# Reworking a nanobody against a barstar-like domain, one mutant at a time

The target is a barstar (barnase inhibitor) domain-containing protein from Burkholderiales. Barstar itself is best known as the inhibitor of the ribonuclease barnase. The binder is a nanobody, numbered here straight along the chain rather than by an antibody scheme.

Target: MLMETRKSVLDVSGATSPLYVRQAVARFLGLSLDRELTWEFLRESLVAGSEPSLPVKVTVIGLPRLAALYRDEGCELSAWLRGLEKRHPGISIQVSLHD

Starting design: QVQLQESGGGLVQAGGSLRLSCAASERNLDNYVIGWFRQGPGKEREFAAAIDWLLDISYYADSVKGRFTISRDNDKNTVYLQMNSLKPDDTAVYYCAAINSLDARAFRSGSKIDYWGQGTQVTVSS

Folding the sequences together gives this model.
Amino acid sequence: MLMETRKSVLDVSGATSPLYVRQAVARFLGLSLDRELTWEFLRESLVAGSEPSLPVKVTVIGLPRLAALYRDEGCELSAWLRGLEKRHPGISIQVSLHD
Amino acid sequence: QVQLQESGGGLVQAGGSLRLSCAASERNLDNYVIGWFRQGPGKEREFAAAIDWLLDISYYADSVKGRFTISRDNDKNTVYLQMNSLKPDDTAVYYCAAINSLDARAFRSGSKIDYWGQGTQVTVSS
Repeated sequence: MLMETRKSVLDVSGATSPLYVRQAVARFLGLSLDRELTWEFLRESLVAGSEPSLPVKVTVIGLPRLAALYRDEGCELSAWLRGLEKRHPGISIQVSLHD
Repeated sequence: QVQLQESGGGLVQAGGSLRLSCAASERNLDNYVIGWFRQGPGKEREFAAAIDWLLDISYYADSVKGRFTISRDNDKNTVYLQMNSLKPDDTAVYYCAAINSLDARAFRSGSKIDYWGQGTQVTVSS
């Protein structure tokens, strides 16, 4: 039996536009990129039903840079991450400060 | 000009806990990264933890990750450092620090800090 935490990475370190960030979140969720990506849509996507069967650790890479350069987008991503943790208690978020 | 006032230091046995507080005089901290450095006996001052005030996102040195939790109280303009599972190596003067910058990476370098508190002693006995 597996007793380990699943690990996943949300990498926004390459962001050159606000749209890049929403695309990275959509890819993280496994969503199609052929539709309009808004933060409202991404928040609605958190309602999708399954609890993970094992604890999940999500490492977020690039948020400090994003928050400095695209402040509004950093704020939206941060709020979205808090929503992810609230909706899915088996998920923990760890934000990287390293490059 | 921001003034930072630390409190909550003291003597504690290994394995124990302490909570430090840092009250800031600035009324609007939205553009600040605030946090803690520490300087142990004979050591250089080192980054311990920081928080992006507006985004409420916390960052930690590897040596304290999992044991320390930084948080803030927006109504009191105060940052807290909850220190659990304390070790003798955590013995240090703890300094509150702030930078008027949106880039939390800039906080990690002590040379870029805009404001320093006076420090509070934490001593962890074996």

Everything below, structures and effects alike, came out of a prediction model; none of it has been tested in the lab.

In its modelled pose, the starting design sat on a helical face of the target plus the strand and loop around V95 to D99. From CDR2, D52 formed a salt bridge with target R71, L55 packed on A67, R71 and C75, I57 reached L63 and S78, and Y59 lay on P64, V95 and L97. From CDR3, L102 covered A68 and R71, R105 paired with D99, and R108 packed on L97 and hydrogen-bonded to H98. Framework residues F47 and K65 touched L97 and Q94. This design was the first reference, and each mutant below was built on the reference of its moment.

## CDR2 and CDR3 around P64 and D99

Flag on N31->D/Y59->W/R105->N: a large predicted loss of affinity. The reference was kept. N31, in CDR1, had no steady target contact, while Y59 and R105 both lay on P64. The model had no trustworthy placement for the mutant, so its new contacts are unknown. Asparagine carries no charge to replace arginine's salt bridge with D99, a plausible but unproven part of the loss.

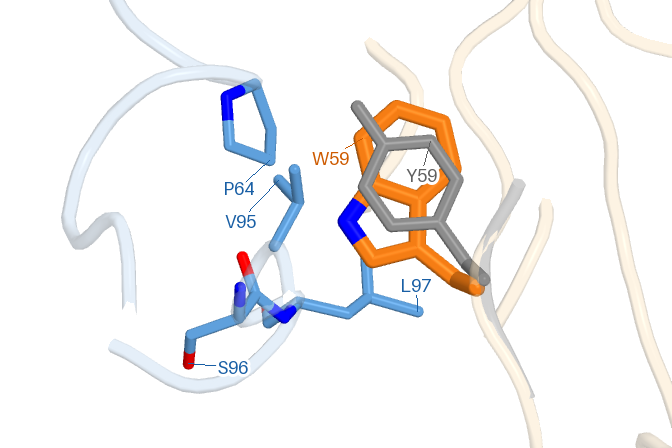
Y59->W laid onto the earlier design's pose, old side chain in gray, new one in orange, and target residues P64, V95, S96 and L97 in blue. These views use one predicted model apiece and draw its polar contacts as dashes; the description keeps to bonds found in a majority of the models.

Given L55->F/Y59->W/L102->I, the model expected far weaker binding, and the reference stood. All three residues had packed on the target: L55 on A67, R71 and C75, Y59 on P64, V95 and L97, and L102 on A68 and R71. Again no reliable pose emerged. Phenylalanine is bulkier than leucine and may have fitted poorly at 55, but the replacements were not separated.

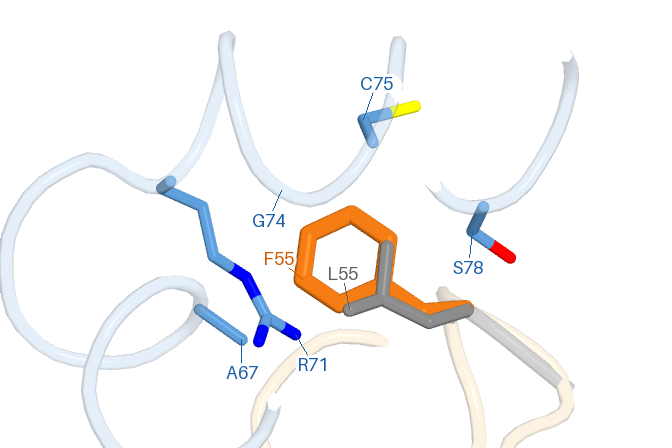
L55->F laid onto the earlier design's pose, near target A67, R71, G74, C75 and S78.

After R105->N alone, the predicted affinity for the target was much lower, so the reference did not change. R105 had packed on P64 and R65 and held its salt bridge to D99; the model could not place the mutant with confidence. Losing a positive charge opposite an acidic residue is the likeliest reason, at least in this version of the binder.

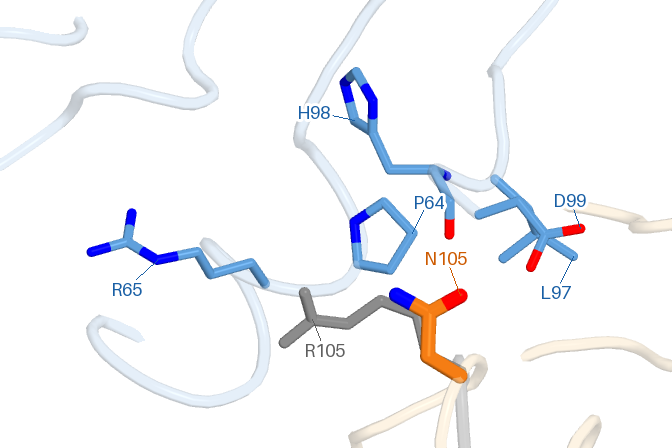
R105->N beside target P64, R65, L97, H98 and D99.

## The R71 and L97 contacts

D52->H/S101->N/R108->P was predicted to render the binder more potent, and it became the new reference. On paper it gave things up: H52 lost the salt bridge to R71 and only grazed A67, P108 kept a light touch on L97 without the hydrogen bond to H98, and L102 let go of A68. N101, like S101 before it, had no steady contact. The visible gain was L54 packing on R71 and C75. That may have helped, but the contacts don't fully explain the result or show which replacement mattered.

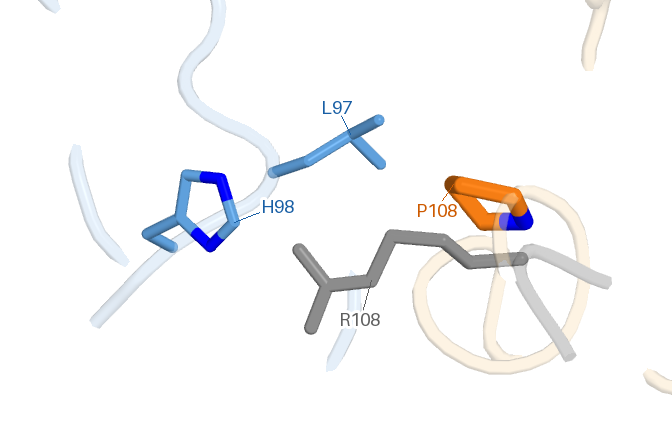
R108->P in CDR3, near target L97 and H98.

Next to this new reference, the H52->S/L102->V/P108->M mutant was predicted to bind the target worse, and it was dropped. S52 lost even the light touch on A67. V102 gave up the packing on R71 for slight contact with A67 and A68. M108 did pack on L97, and D103 gained P64. Valine is smaller than leucine, which may have cost contact at 102, though the three changes can't be untangled.

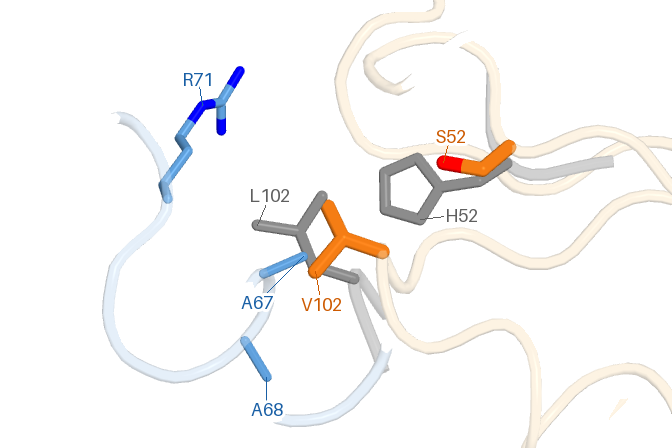
L102->V and H52->S, near target A67, A68 and R71.

Flag on R105->N, now retried in the newer background: a predicted gain in affinity. It was carried forward as the reference. N105 swapped the old packing and salt bridge for packing on H98 and D99 and a hydrogen bond to D99. Elsewhere, D30 formed a salt bridge with R71, and the H52 side chain packed on P64 and hydrogen-bonded to its backbone. F47 lost L97, L55 lost G74 and I57 lost L63. Asparagine is polar enough to bond D99 without a charge, and the changed surroundings presumably made that sufficient here when it had not been before.

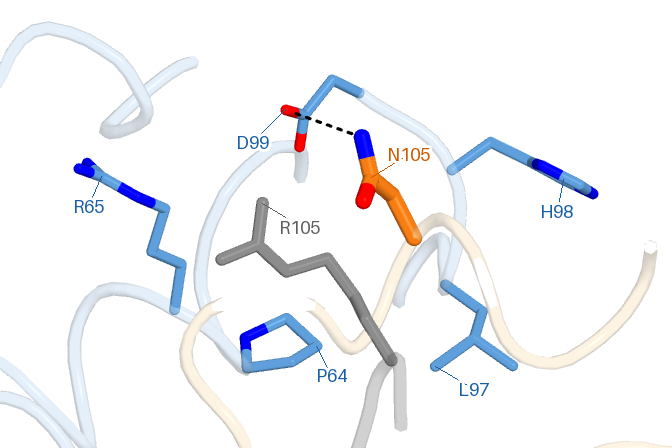
R105->N in the newer background, near target P64, R65, L97, H98 and D99.

Given N105->D, the model expected diminished binding, and N105 stayed. D105 still packed on H98 but lost both the packing on D99 and the hydrogen bond to it. Two negatively charged side chains tend to repel each other, which would account for this.

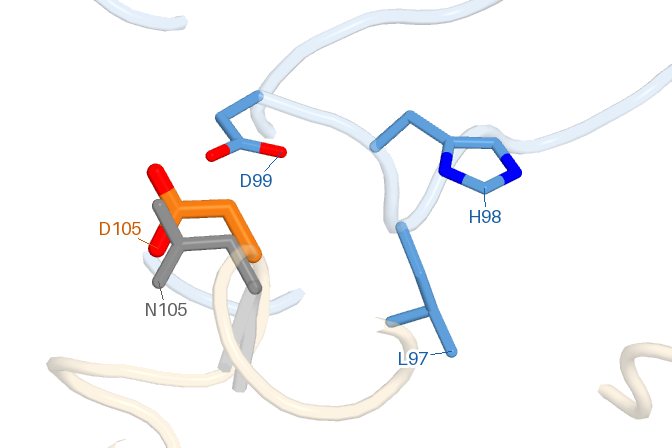
N105->D, near target L97, H98 and D99.

## Hydrophobic CDR2 residues and the CDR3 tip

After Y59->L/L102->F/F107->L, the predicted affinity was much lower, and the reference was retained. Y59 had packed on L97, L102 on A68 and L69, and F107 had brushed L97. No dependable pose was found. The set removed aromatic rings at 59 and 107 and put a bulkier one at 102; any of these could have hurt.

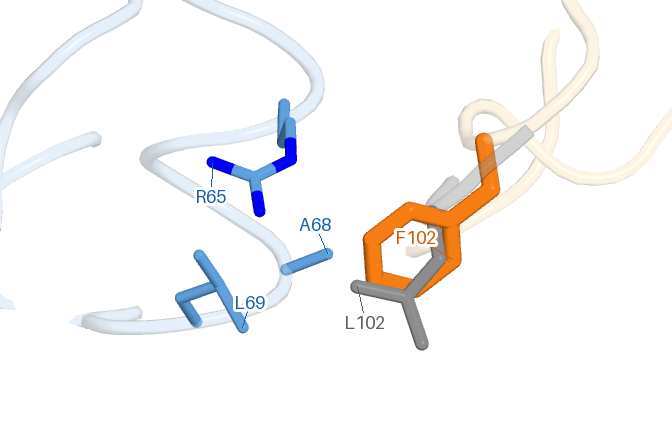
L102->F, near target R65, A68 and L69.

H52->V/L55->E/A104->Y was predicted to render the binder far less potent, and it was set aside. H52 had bonded to the P64 backbone and packed on that residue, L55 had packed on L63, A67 and C75, and A104 had lightly touched P64 and L97. The mutant's pose was not credible enough to read. Glutamate puts a charge where leucine met mostly hydrophobic residues, a probable contributor.

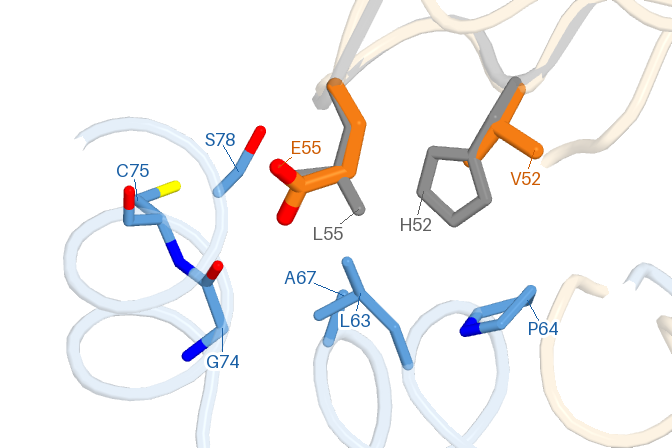
L55->E and H52->V laid onto the earlier design's pose, near target L63, P64, A67, G74, C75 and S78.

Next to the reference, the V33->L/D56->N/P108->N mutant was predicted to bind much worse, so nothing changed. V33 had only grazed L97, the backbone of D56 had hydrogen-bonded to R82, and P108 had packed on L97 and H98. The new arrangement could not be resolved with confidence. Polar asparagine is a poorer match than proline for L97, which may be part of the story.

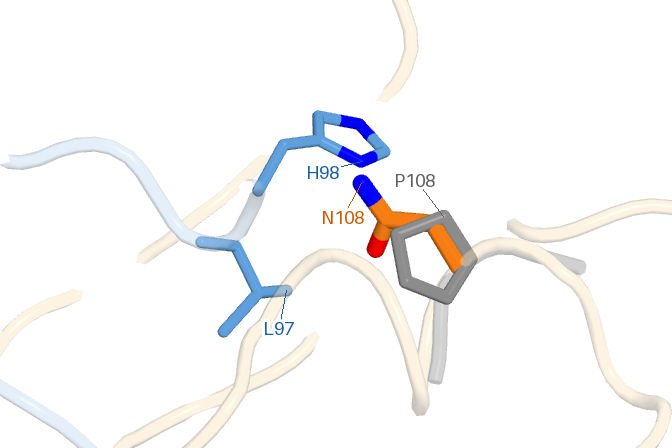
P108->N laid onto the earlier design's pose, near target L97 and H98.

Flag on A104->Y: a predicted loss of affinity, and A104 was kept. Taken alone, the replacement looked productive, since Y104 packed firmly on P64 and L97. N31 also gained A68, the L55 backbone gained a bond to S78, and N105 bonded to H98. In exchange, H52 lost its bond to the P64 backbone, L55 lost C75 and L102 lost L69. Tyrosine's bulk probably disturbed its neighbors more than its own packing repaid.

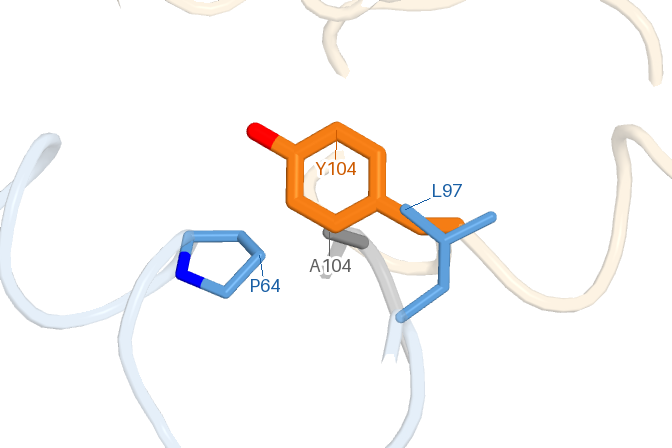
A104->Y, near target P64 and L97.

## CDR3 positions 108 and 112

Given P108->A, the model expected much weaker binding, so P108 remained. A108 only skimmed L97 and lost H98. D30 lost its salt bridge with R71, and H52 lost both its packing on P64 and its bond to that backbone. New contacts from N31 to R71, L55 to G74 and I57 to L63 did not make up for this. Alanine is smaller than proline and leaves the backbone freer, which may explain the wider shift.

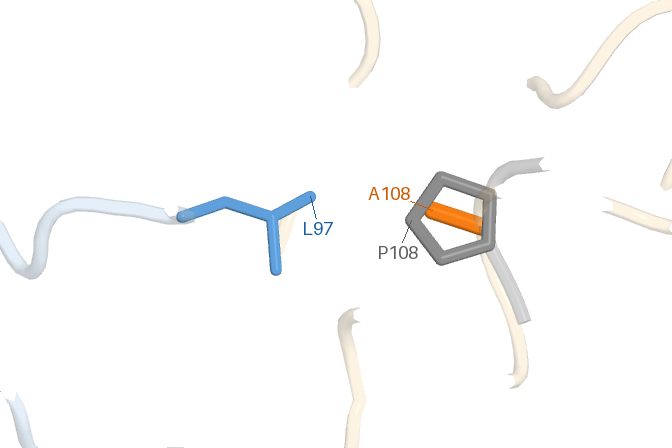
P108->A with the old binder laid onto the new pose, near target L97.

After K112->G, the predicted affinity was much lower, and the reference held. Neither K112 nor G112 had a steady target contact, so the effect must be indirect. H52 lost its contacts with P64, and L55 lost A67, while L55 gained S78, D56 a salt bridge with R82, and I57 L63. Glycine is unusually flexible and may have loosened the loop, but the contacts alone don't settle it.

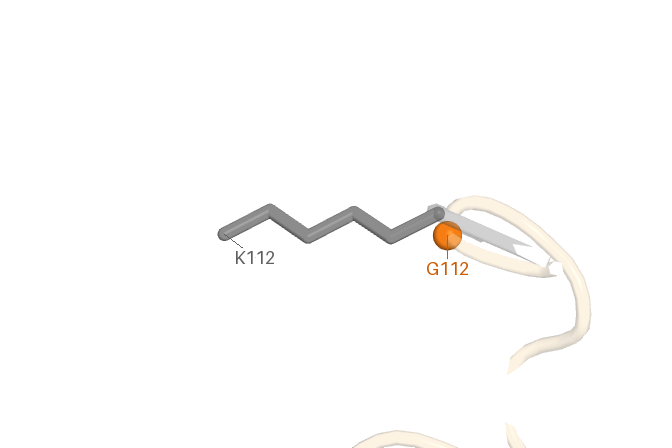
K112->G with the old binder laid onto the new pose, where no target residue is close enough to be drawn.

## Back across CDR2 and CDR3

H52->G/L54->D/L102->E was predicted to render the binder far less potent, and it was not adopted. H52 had held P64, L54 had packed on R71 and C75, and L102 on A68 and L69. The model gave no pose worth interpreting. Placing acids where leucines had packed on hydrophobic residues is a reasonable suspect, though the loss of histidine came with it.

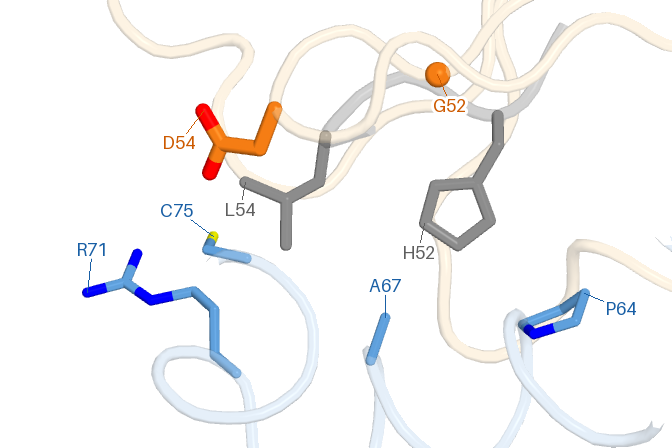
L54->D and H52->G, near target P64, A67, R71 and C75.

Next to the reference, the Y59->W/L102->I/A106->L mutant was predicted to bind the target better, and it became the new reference. W59 kept L97, added packing on P64, and its side chain hydrogen-bonded to the V95 backbone. I102 held A68 and L69 and added R65. L106, like A106, made no steady contact. Tryptophan's large aromatic surface and polar ring nitrogen suit such a mixed site, but the gain belongs to the set as a whole.

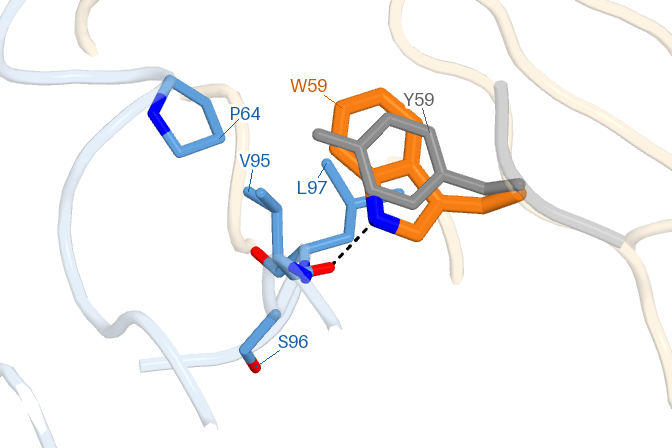
Y59->W in the newer background, near target P64, V95, S96 and L97.

Flag on L55->G/I57->V/I102->L: a large predicted loss of affinity, and the reference stayed put. L55 had packed on L63, A67 and C75, I57 on V95, and I102 on R65, A68 and L69. The resulting pose could not be trusted. Glycine has no side chain to fill leucine's place, probably a serious cost, although its share was not isolated.

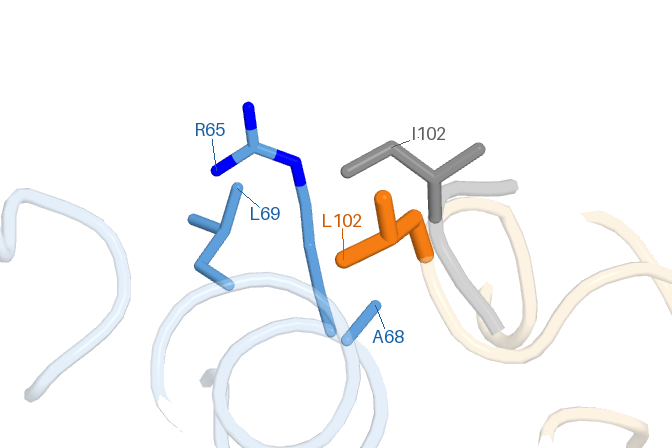
I102->L laid onto the earlier design's pose, near target R65, A68 and L69.

Given L54->G/A104->F/F107->I, the model expected greatly diminished binding, and the reference was unchanged. L54 had packed on R71 and C75, while A104 and F107 had made only light contact around L97. No clear pose was available. The set stripped the side chain from 54 and added bulk at 104, and either could have contributed.

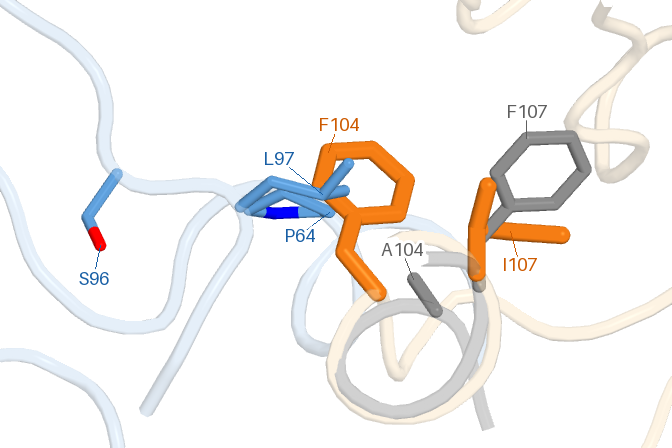
A104->F and F107->I laid onto the earlier design's pose, near target P64, S96 and L97.

After A104->H, the predicted affinity was much lower, so A104 was retained. H104 merely grazed D99 and lost the light contacts with P64 and L97. H52 lost its bond to the P64 backbone, N101 lost A68 and I102 lost L69, while N31 gained A68 and L106 gained L97. Histidine is larger than alanine, and crowding is the simplest explanation.

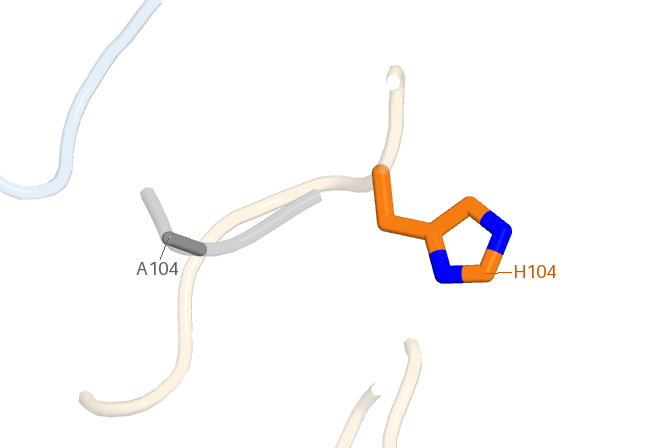
A104->H with the old binder laid onto the new pose, where no target residue is close enough to be drawn.

That left the Y59->W/L102->I/A106->L mutant as the overall best, predicted to bind far better than the starting design.

Final design: QVQLQESGGGLVQAGGSLRLSCAASERNLDNYVIGWFRQGPGKEREFAAAIHWLLDISWYADSVKGRFTISRDNDKNTVYLQMNSLKPDDTAVYYCAAINNIDANLFPSGSKIDYWGQGTQVTVSS

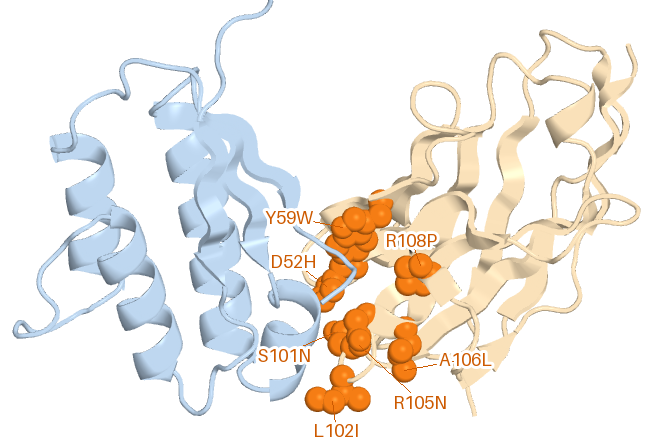
The whole final complex, with the target in pale blue, the binder in pale orange, and side chains that differ from the start as orange spheres.

## What this surface asks of a binder

The predictions favor a hydrophobic CDR2 core, with leucines at 54 and 55 against the target's L63, A67, R71 and C75. Acidic, glycine and, at 55, phenylalanine replacements there all sat in losing sets, so the preference is consistent but never isolated. Position 52 did best as histidine, which can both pack on P64 and bond to its backbone.

At 59 they favor a large aromatic. Tryptophan appeared in losing sets as well as a winning one, so it seems to depend on its partners. Position 102 favors a mid-sized aliphatic residue over A68 and L69, with the choice between leucine and isoleucine unresolved.

The firmest lessons come from single replacements. Near D99, avoid an acid at 105; asparagine worked only once the surroundings had changed. Keep proline at 108 against L97 and H98, keep 104 small, and leave K112 alone even though it touches nothing. D30, never varied, is worth preserving for its modelled salt bridge with R71. Above all, retest a replacement when its background changes: R105->N went from a large predicted loss to a predicted gain.